Q: What surface does the binder cover? The target is small ribosomal subunit protein bS6 from Bacillota, and the binder is a 63-residue minibinder.

Target: MAEVKHSYETVFIVSMNQGEEGIAALVTKFKDLIAAHGTVESVDEWGKRRLAYPIAKQAEGYYTLINFQSNPEFTAELDRIYKITDGILRSLIIKKDERKLKPQKAEEKAPAAEAAQASEEAPEAAE

Starting binder: SNYYSEESEEKIISRFRIILKALKQGDPEFALVVAEIFKEKSKNEEVKRILELIIKAIEKILQ

Modelled complex:
Amino acid sequence: MAEVKHSYETVFIVSMNQGEEGIAALVTKFKDLIAAHGTVESVDEWGKRRLAYPIAKQAEGYYTLINFQSNPEFTAELDRIYKITDGILRSLIIKKDERKLKPQKAEEKAPAAEAAQASEEAPEAAE
Amino acid sequence: SNYYSEESEEKIISRFRIILKALKQGDPEFALVVAEIFKEKSKNEEVKRILELIIKAIEKILQ
């Protein structure tokens, strides 16, 4: 339980400039990298998505979400590899383990408590 | 909350934390696309409503 391994989620975006074969190769590269250093729990390929706003001159990207378990040291390595890999436009890694914060699952699932942290900007935009 | 959806409570919390992470990285466009994807995939109407509010807040940031 107080183990070396924690649960993580990562999202990364592959440039459409890689072409279909290049996109598949990069998705496979990161699936294999994660599997070599931990356990892949799921892979969800969200596919091609066009950004609505102009900051992305490449307004399209291929989005993949991977749920995995690994030791925390690997996440720094994964982040580093994302940043040096040609064709990766965006990436992030988030820890899913909540035990360090609180063992009370019911309070953390309350939409108001967690949603307030994640959505504190949202209420201002709504009104 | 609706536990009948395929979304566990842990998954829902992680989704919101992913959006926040993108914002903290200074990437509100990334956060926006992720929030819209999560809204599209969610089967929980309460979660969708919260995500709509978050999306509007991010759109305001992008102005």
């Amino acid at each position: 339980m107080a183990e070396v391994k924690h649960s993580y989620e990562t999202v990364f975006i592959v440039s459409m400039n890689q072409g279909e074969e290049g996109i598949a190769a990069l998705v496979t590269k990161f699936k294999d990298l994660i599997a070599a250093h931990g356990t892949v729990e799921s892979v969800d390929e969200w596919g091609k998505r066009r950004l609505a706003y102009p900051i992305a001159k490449q307004a399209e990207g291929y989005y993949t979400l991977i749920n995995f378990q690994s030791n925390p040291e690997f996440t720094a390595e994964l982040d580093r590899i994302y940043k040096i890999t040609d064709g990766i436009l965006r990436s992030l890694i988030i820890k899913k383990d909540e035990r360090k914060l609180k063992p009370q699952k019911a309070e953390e699932k309350a939409p108001a408590a967690e949603a307030a942290q994640a959505s504190e900007e949202a209420p201002e935009a709504a009104e | 909350s609706n536990y009948y959806s395929e979304e566990s409570e842990e998954k829902i919390i992680s989704r919101f934390r992913i959006i926040l992470k993108a914002l903290k990285q200074g990437d509100p466009e990334f956060a926006l696309v992720v929030a819209e994807i999560f809204k599209e995939k969610s089967k929980n109407e309460e979660v969708k409503r919260i995500l709509e509010l978050i999306i509007k807040a991010i759109e305001k940031i992008l102005q």

A: It covers mainly a face of strands, where the target's V11, I13, W46, Y63, L92 and I94 offer nonpolar surface, bordered by R49 and R90. All structures and binding effects here are computed estimates that experiments would need to confirm. Every mutation is in the binder, and each step is compared with the template, the best design so far.

Q: Does E29D reduce the binder's affinity for the target?

A: No, predicted affinity increases, and this becomes the template. In helix 2, E29 only grazes the target's I55. As the binder shifts, D29 settles against A56 and A59 and forms a salt bridge with R90, while the binder's V33 reaches the target's R49. The shorter side chain probably places its charge better.

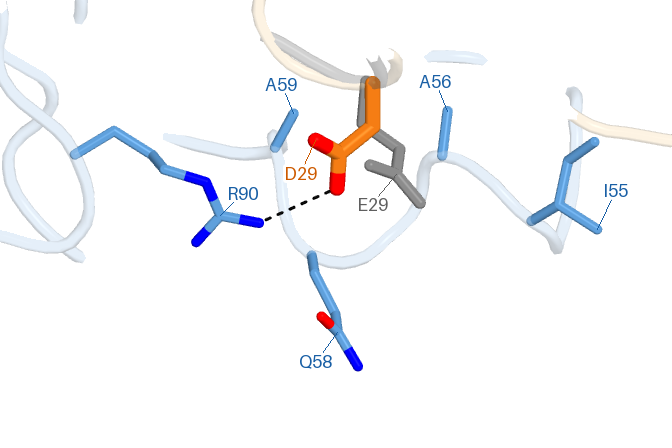
E29D near target A56, A59 and R90, with the old binder overlaid on the new pose; close-ups show old side chains gray, new ones orange and target residues blue. These views use one predicted model apiece and draw its polar contacts as dashes; only those that persist from model to model count as bonds in the text.

Q: How would I18M change the interaction?

A: It is predicted to weaken it greatly. I18, in helix 1, rests on the target's E9 and L92. Methionine also reaches V11, L65 and I94, and the binder moves. The wider contact doesn't explain the loss, though a compact, branched side chain may seat the helix better.

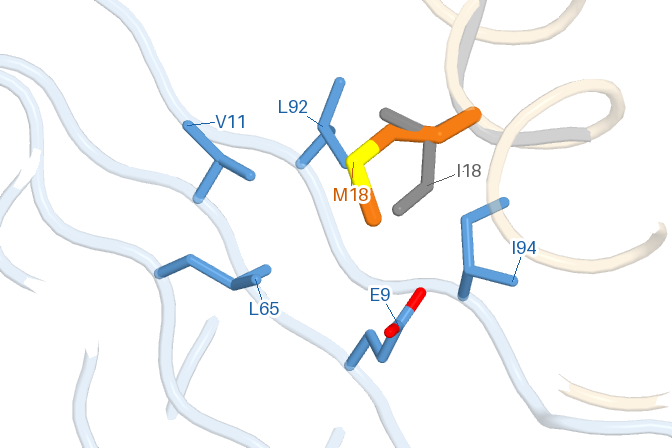
I18M near target E9, V11, L65, L92 and I94, with the old binder overlaid on the new pose.

Q: Comment on whether S14P with I37W favours binding.

A: The pair strongly disfavours predicted binding. Proline gives up S14's hydrogen bond to the target's E9, lies against K96 and may distort helix 1. In helix 2, tryptophan keeps the target's W46 and Y63 but trades R49 for D44 and L65. The binder shifts, and its I18 leaves the target's L92. Either mutation could be responsible.

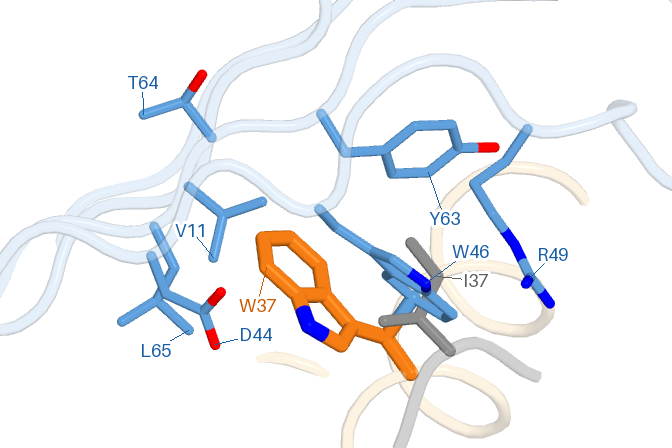
I37W near target D44, W46, R49, Y63 and L65.

Q: Say whether R17N with F30W raises binding.

A: It doesn't; predicted binding falls sharply. R17 packs against the target's I94, which asparagine scarcely reaches. F30, in helix 2, occupies a patch formed by the target's V11, I13, Y63, R90, S91 and L92. Tryptophan loses Y63, and the binder's D29 loses its salt bridge. The larger ring may fit poorly, but its effect isn't isolated.

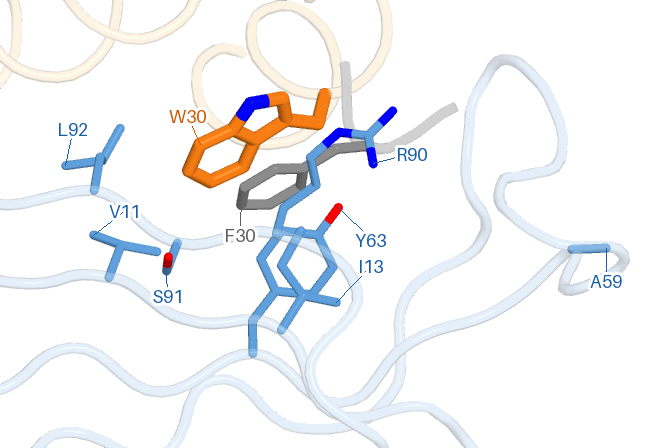
F30W near target V11, I13, Y63, R90 and L92.

Q: Does K24N reduce affinity?

A: No, predicted affinity seems steady, and the template stays. K24, in helix 1, only brushes the target's E121, and asparagine finds no lasting partner. This lysine appears to contribute little.

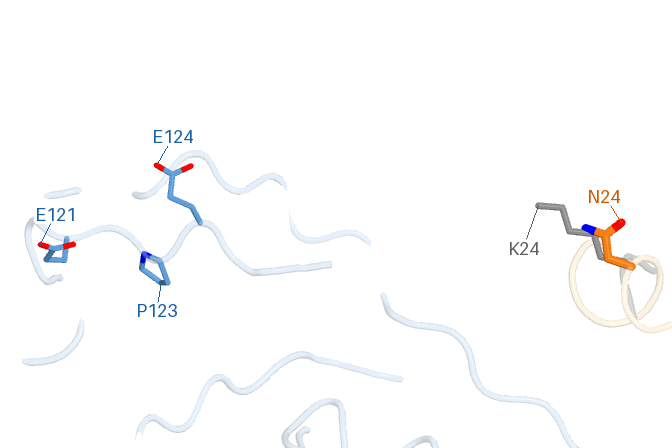
K24N near target E121, P123 and E124.

Q: How would K21M with A22M change the interaction?

A: In the model, it likely wouldn't, so neither is kept. M21 retains lysine's contact with the target's L92 and adds I94, while M22, like alanine, makes only glancing contact. The binder's D29 swaps its salt bridge for a hydrogen bond to the target's Q58, and F30 changes some partners. Gains and losses may cancel.

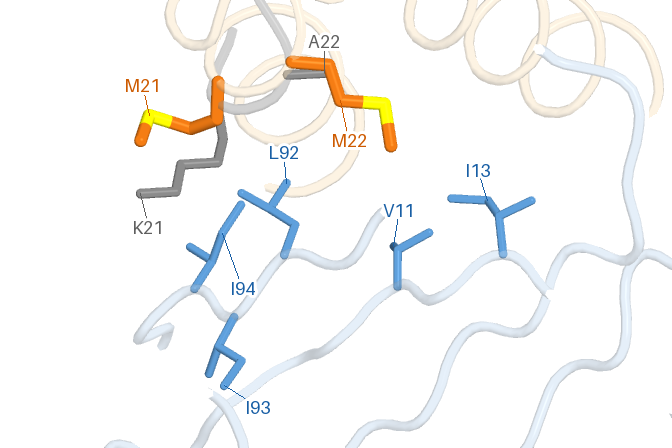
K21M and A22M near target V11, I13, L92 and I94.

Q: Do E36Q and E59K favour or disfavour binding?

A: Together they are predicted to do neither, and the template stands. E36 has no steady partner, and glutamine just skims the target's L51. In helix 3, E59 packs against and hydrogen-bonds to the target's Y53, which lysine hardly meets. That bond seems dispensable.

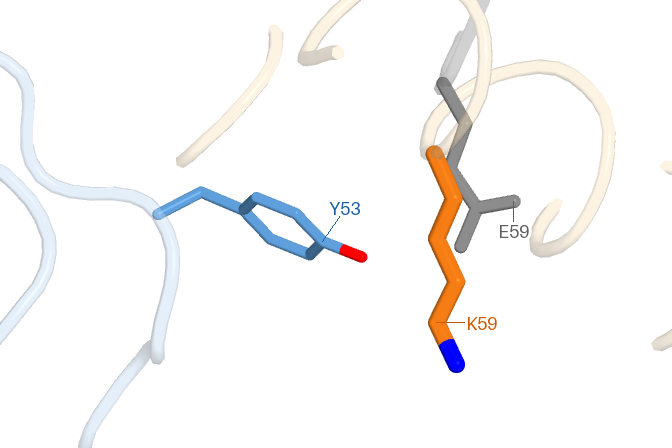
E59K beside target Y53.

Q: Say whether F30L with Q63K raises binding.

A: It doesn't; it lowers predicted binding greatly. Leucine keeps the target's I13, Y63 and L92 but loses V11, R90 and S91, and the binder's I18 and K21 slide from L92 to I94. At the binder's end, lysine loses only a faint contact with the target's I55, so an underfilled patch around position 30 is the likelier cause.

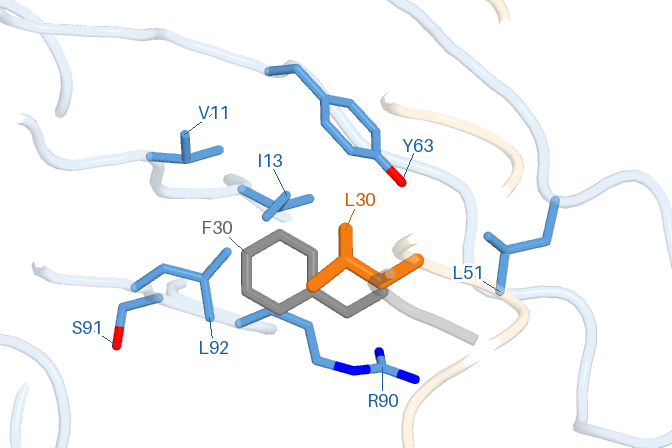
F30L near target V11, I13, Y63, R90, S91 and L92.

Q: Do K24E and F30M reduce affinity?

A: Yes, predicted affinity decreases. E24 loses lysine's light contact with the target's E121, as asparagine did without penalty. M30 covers much of the phenylalanine's patch but misses the target's Y63 and S91. A flexible chain probably replaces a flat ring imperfectly, although the charge reversal may also matter.

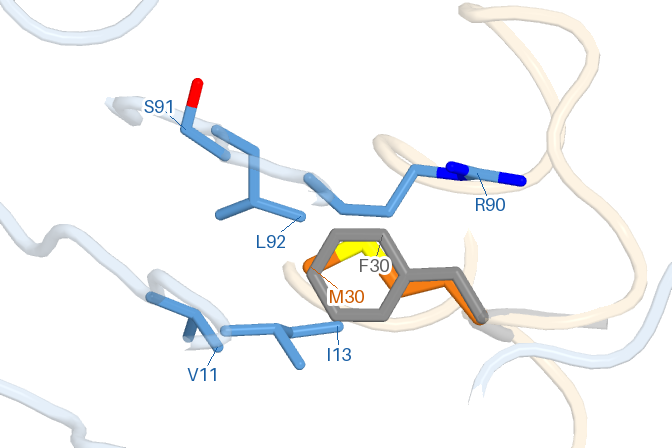
F30M near target V11, I13, R90 and L92, with the old binder overlaid on the new pose.

Q: How would S5Y with E36R change the interaction?

A: They are predicted to strengthen it, and both enter the template. In the binder's opening loop, serine has no steady contact, whereas tyrosine just reaches the target's D44 and W46. Neither residue at position 36 has a lasting partner, and the binder's V33 loses the target's R49. These contacts hardly explain the gain.

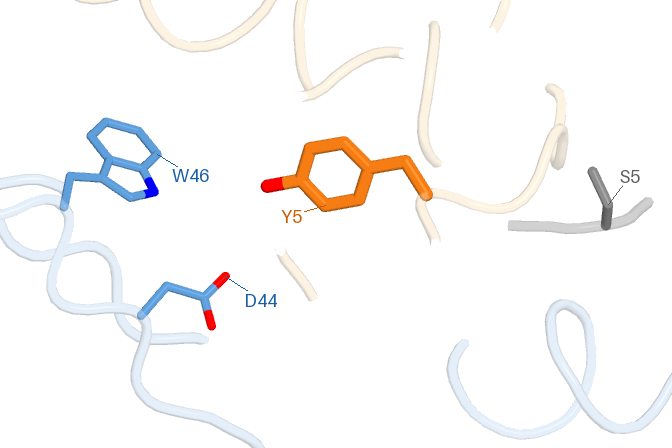
S5Y near target D44 and W46, with the old binder overlaid on the new pose.

Q: Comment on whether S14N, A22L and I37V favour binding.

A: Together they favour predicted binding and are carried forward. N14 exchanges serine's bond to the target's E9 for packing on K96 and a hydrogen bond to the D97 backbone. L22 rests on the target's L92, which alanine only grazed. V37 keeps W46 and R49 but releases Y63. The binder shifts, and its V33 regains R49. The helices may sit better, though no single mutation can be credited.

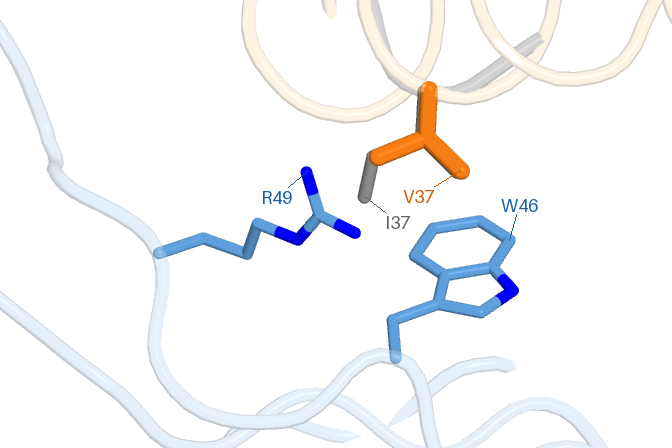
I37V near target W46 and R49, with the old binder overlaid on the new pose.

Q: Say whether E9H with F30K raises binding.

A: It doesn't; predicted binding drops steeply, with no reliable placement of the binder. The binder's E9 has no steady contact to lose, but F30 covers the largely nonpolar patch around the target's V11, I13 and L92. Putting a positive charge there, beside R90, is the probable problem.

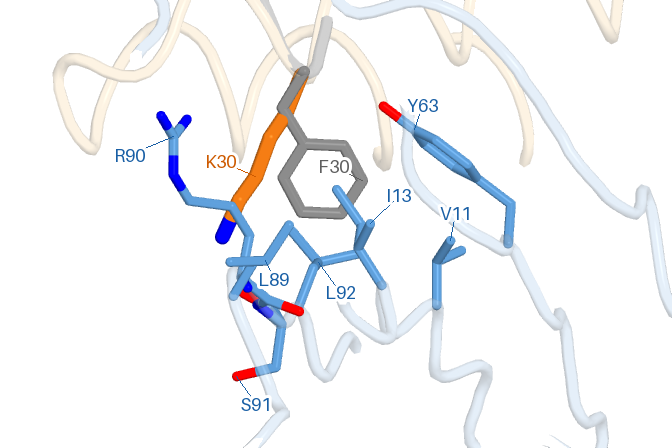
F30K near target V11, I13, R90 and L92, with the variant overlaid on the earlier design's pose.

Q: Do Y5L, N14K and A57N reduce affinity?

A: Yes, predicted affinity decreases greatly. In the current template, Y5 hydrogen-bonds to the target's D44 and W46, which leucine's side chain cannot do. K14 loses the target's K96 and D97, and N57 loses a faint contact with S119. The binder shifts, and its R17 lets go of the target's K95 backbone. The lost hydrogen bonds plausibly share the blame.

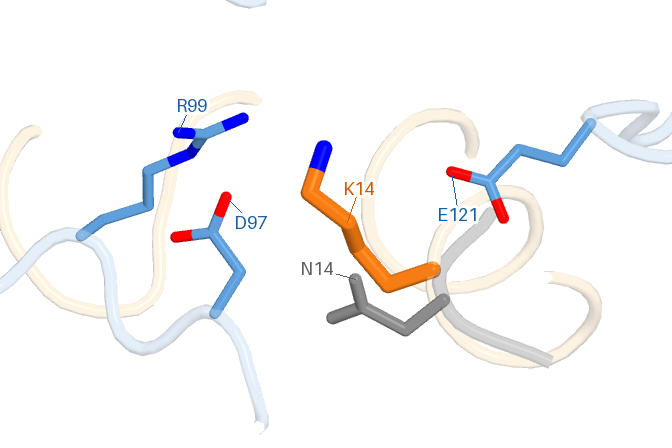
N14K near target D97, R99 and E121, with the old binder overlaid on the new pose.

Q: How would I18G, F30D and R36L change the interaction?

A: They are predicted to weaken it severely, leaving no trustworthy arrangement of the complex. Glycine removes the side chain lying on the target's E9, L92 and I94, and aspartate brings charge to the phenylalanine's patch. R36 only brushes the target's A52, so the lost nonpolar packing probably matters more.

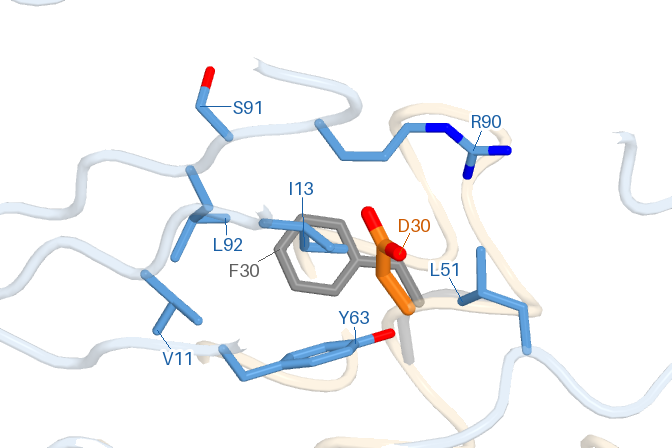
F30D near target V11, I13, Y63, R90 and L92, with the variant overlaid on the earlier design's pose.

Q: Do N14K and F38L favour or disfavour binding?

A: They strongly disfavour it in the prediction. This time K14 keeps the bond to the target's D97 backbone, though it leaves K96. F38, in helix 2, packs against the target's W46 and L65, and leucine holds neither. The binder moves, and its Y5 loses its hydrogen bonds. The missing ring is a plausible cause, but N14K has now appeared in both of these losses of the Y5 site.

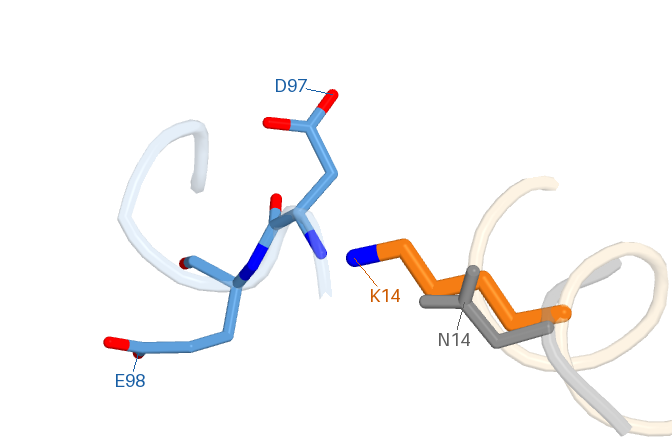
N14K near target D97 and E98, with the old binder overlaid on the new pose.

Q: Say whether K21Y, D29W and V33M raise binding.

A: They don't; predicted binding is far lower. Y21 keeps the target's I94 but loses L92. W29 abandons the R90 salt bridge for A52 and Y53, and M33 trades R49 for A52. The binder shifts, and its Y5 detaches. The added bulk may push the helices out of place.

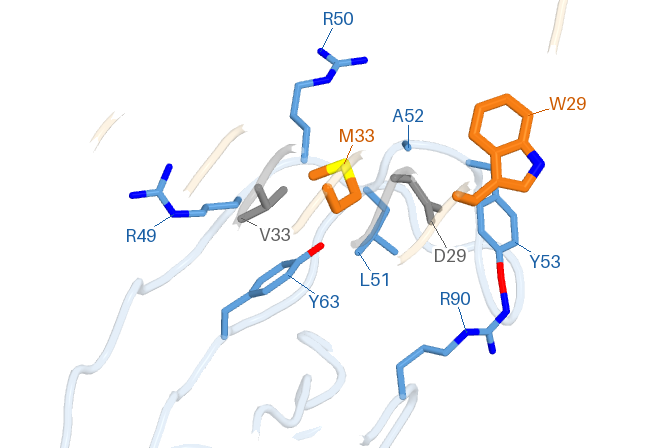
V33M and D29W near target R49, L51, A52, Y53 and R90.

Q: Does F38Y reduce affinity?

A: Yes, predicted affinity decreases. Tyrosine still meets the target's W46 but loses L65, and the binder shifts. Only a hydroxyl is added, which suggests that this spot prefers a wholly nonpolar ring.

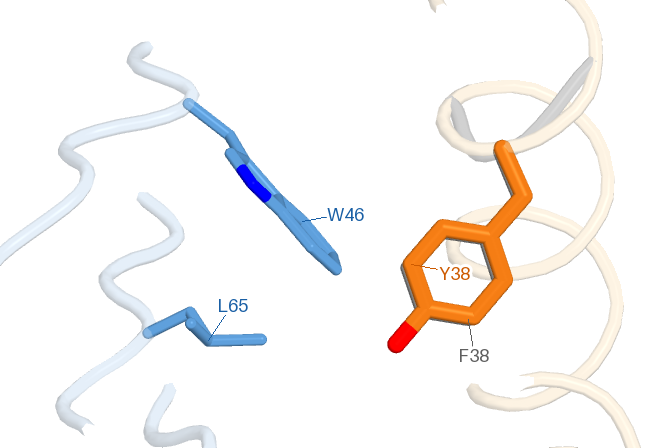
F38Y near target W46 and L65, with the old binder overlaid on the new pose.

Q: How would Q25I, K60F and Q63E change the interaction?

A: They are predicted to weaken it. Q25, in helix 1, hydrogen-bonds to the target's S91 backbone, and isoleucine cannot replace that bond. F60 loses a slight contact with the target's S119, while E63 grazes I55. The binder shifts, and its K21 leaves the target's L92. The lost hydrogen bond is the most evident suspect.

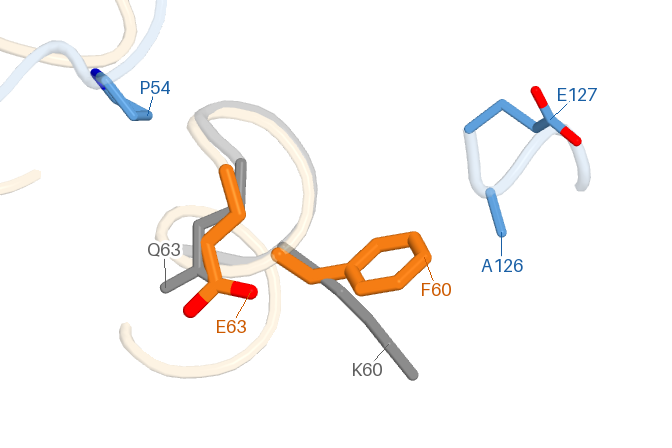
K60F and Q63E near target P54, A126 and E127, with the old binder overlaid on the new pose.

Q: Comment on whether R17K, L20F and E46L favour binding.

A: Predicted binding is about the same, so the template stays. R17 packs on the target's I94 and D97 and bonds to the K95 backbone, whereas lysine only skims I94. Binder positions 20 and 46 have no steady contact before or after. As the binder shifts, its L32 gains the target's L51, which may compensate.

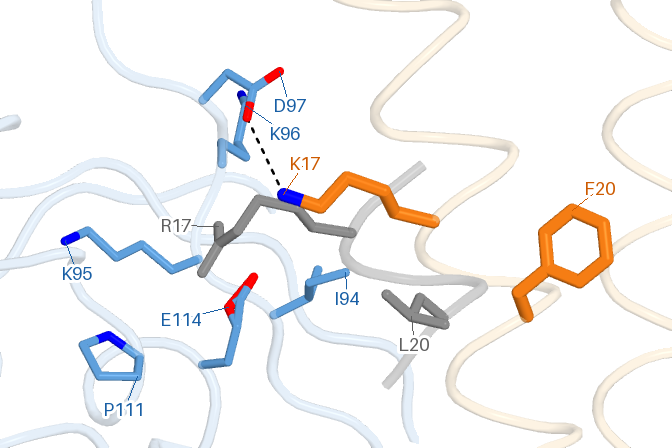
R17K and L20F near target I94, K95, K96 and D97.

Q: Which design is best overall?

A: The one carrying S5Y, S14N, A22L, E29D, E36R and I37V. It is predicted to bind far better than the start, and its interface is modelled with confidence.

Final binder: SNYYYEESEEKIINRFRIILKLLKQGDPDFALVVARVFKEKSKNEEVKRILELIIKAIEKILQ

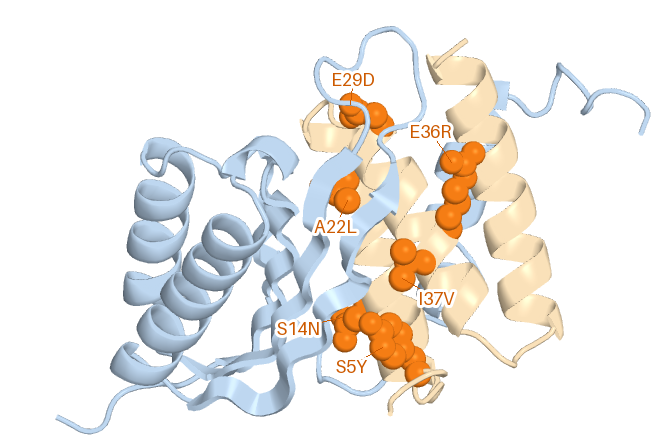
The whole final complex, with the target pale blue, the binder pale orange and side chains that differ from the start as orange spheres.

Q: What does this target want from a binder?

A: The predictions favour a nonpolar centre. The binder's F30 covers the target's V11, I13, Y63 and L92, and every variant replacing it fares worse, though always alongside other mutations. Single mutations support branched I18 against the target's L92 and I94, and F38 against W46 and L65. The binder's L22, V33 and V37 complete the packing.

Around that centre, they favour a short acid at binder position 29 near the target's R90, and tyrosine at 5 near D44 and W46. The best design also uses the amides N14 and Q25 to bond to the target's backbone. Binder positions 17, 24 and 59 appear more tolerant.

They argue against charge or a different shape at 30, methionine at 18 and a hydroxyl at 38. With less certainty, they discourage lysine or proline at 14 and extra bulk at 29, 33 and 37.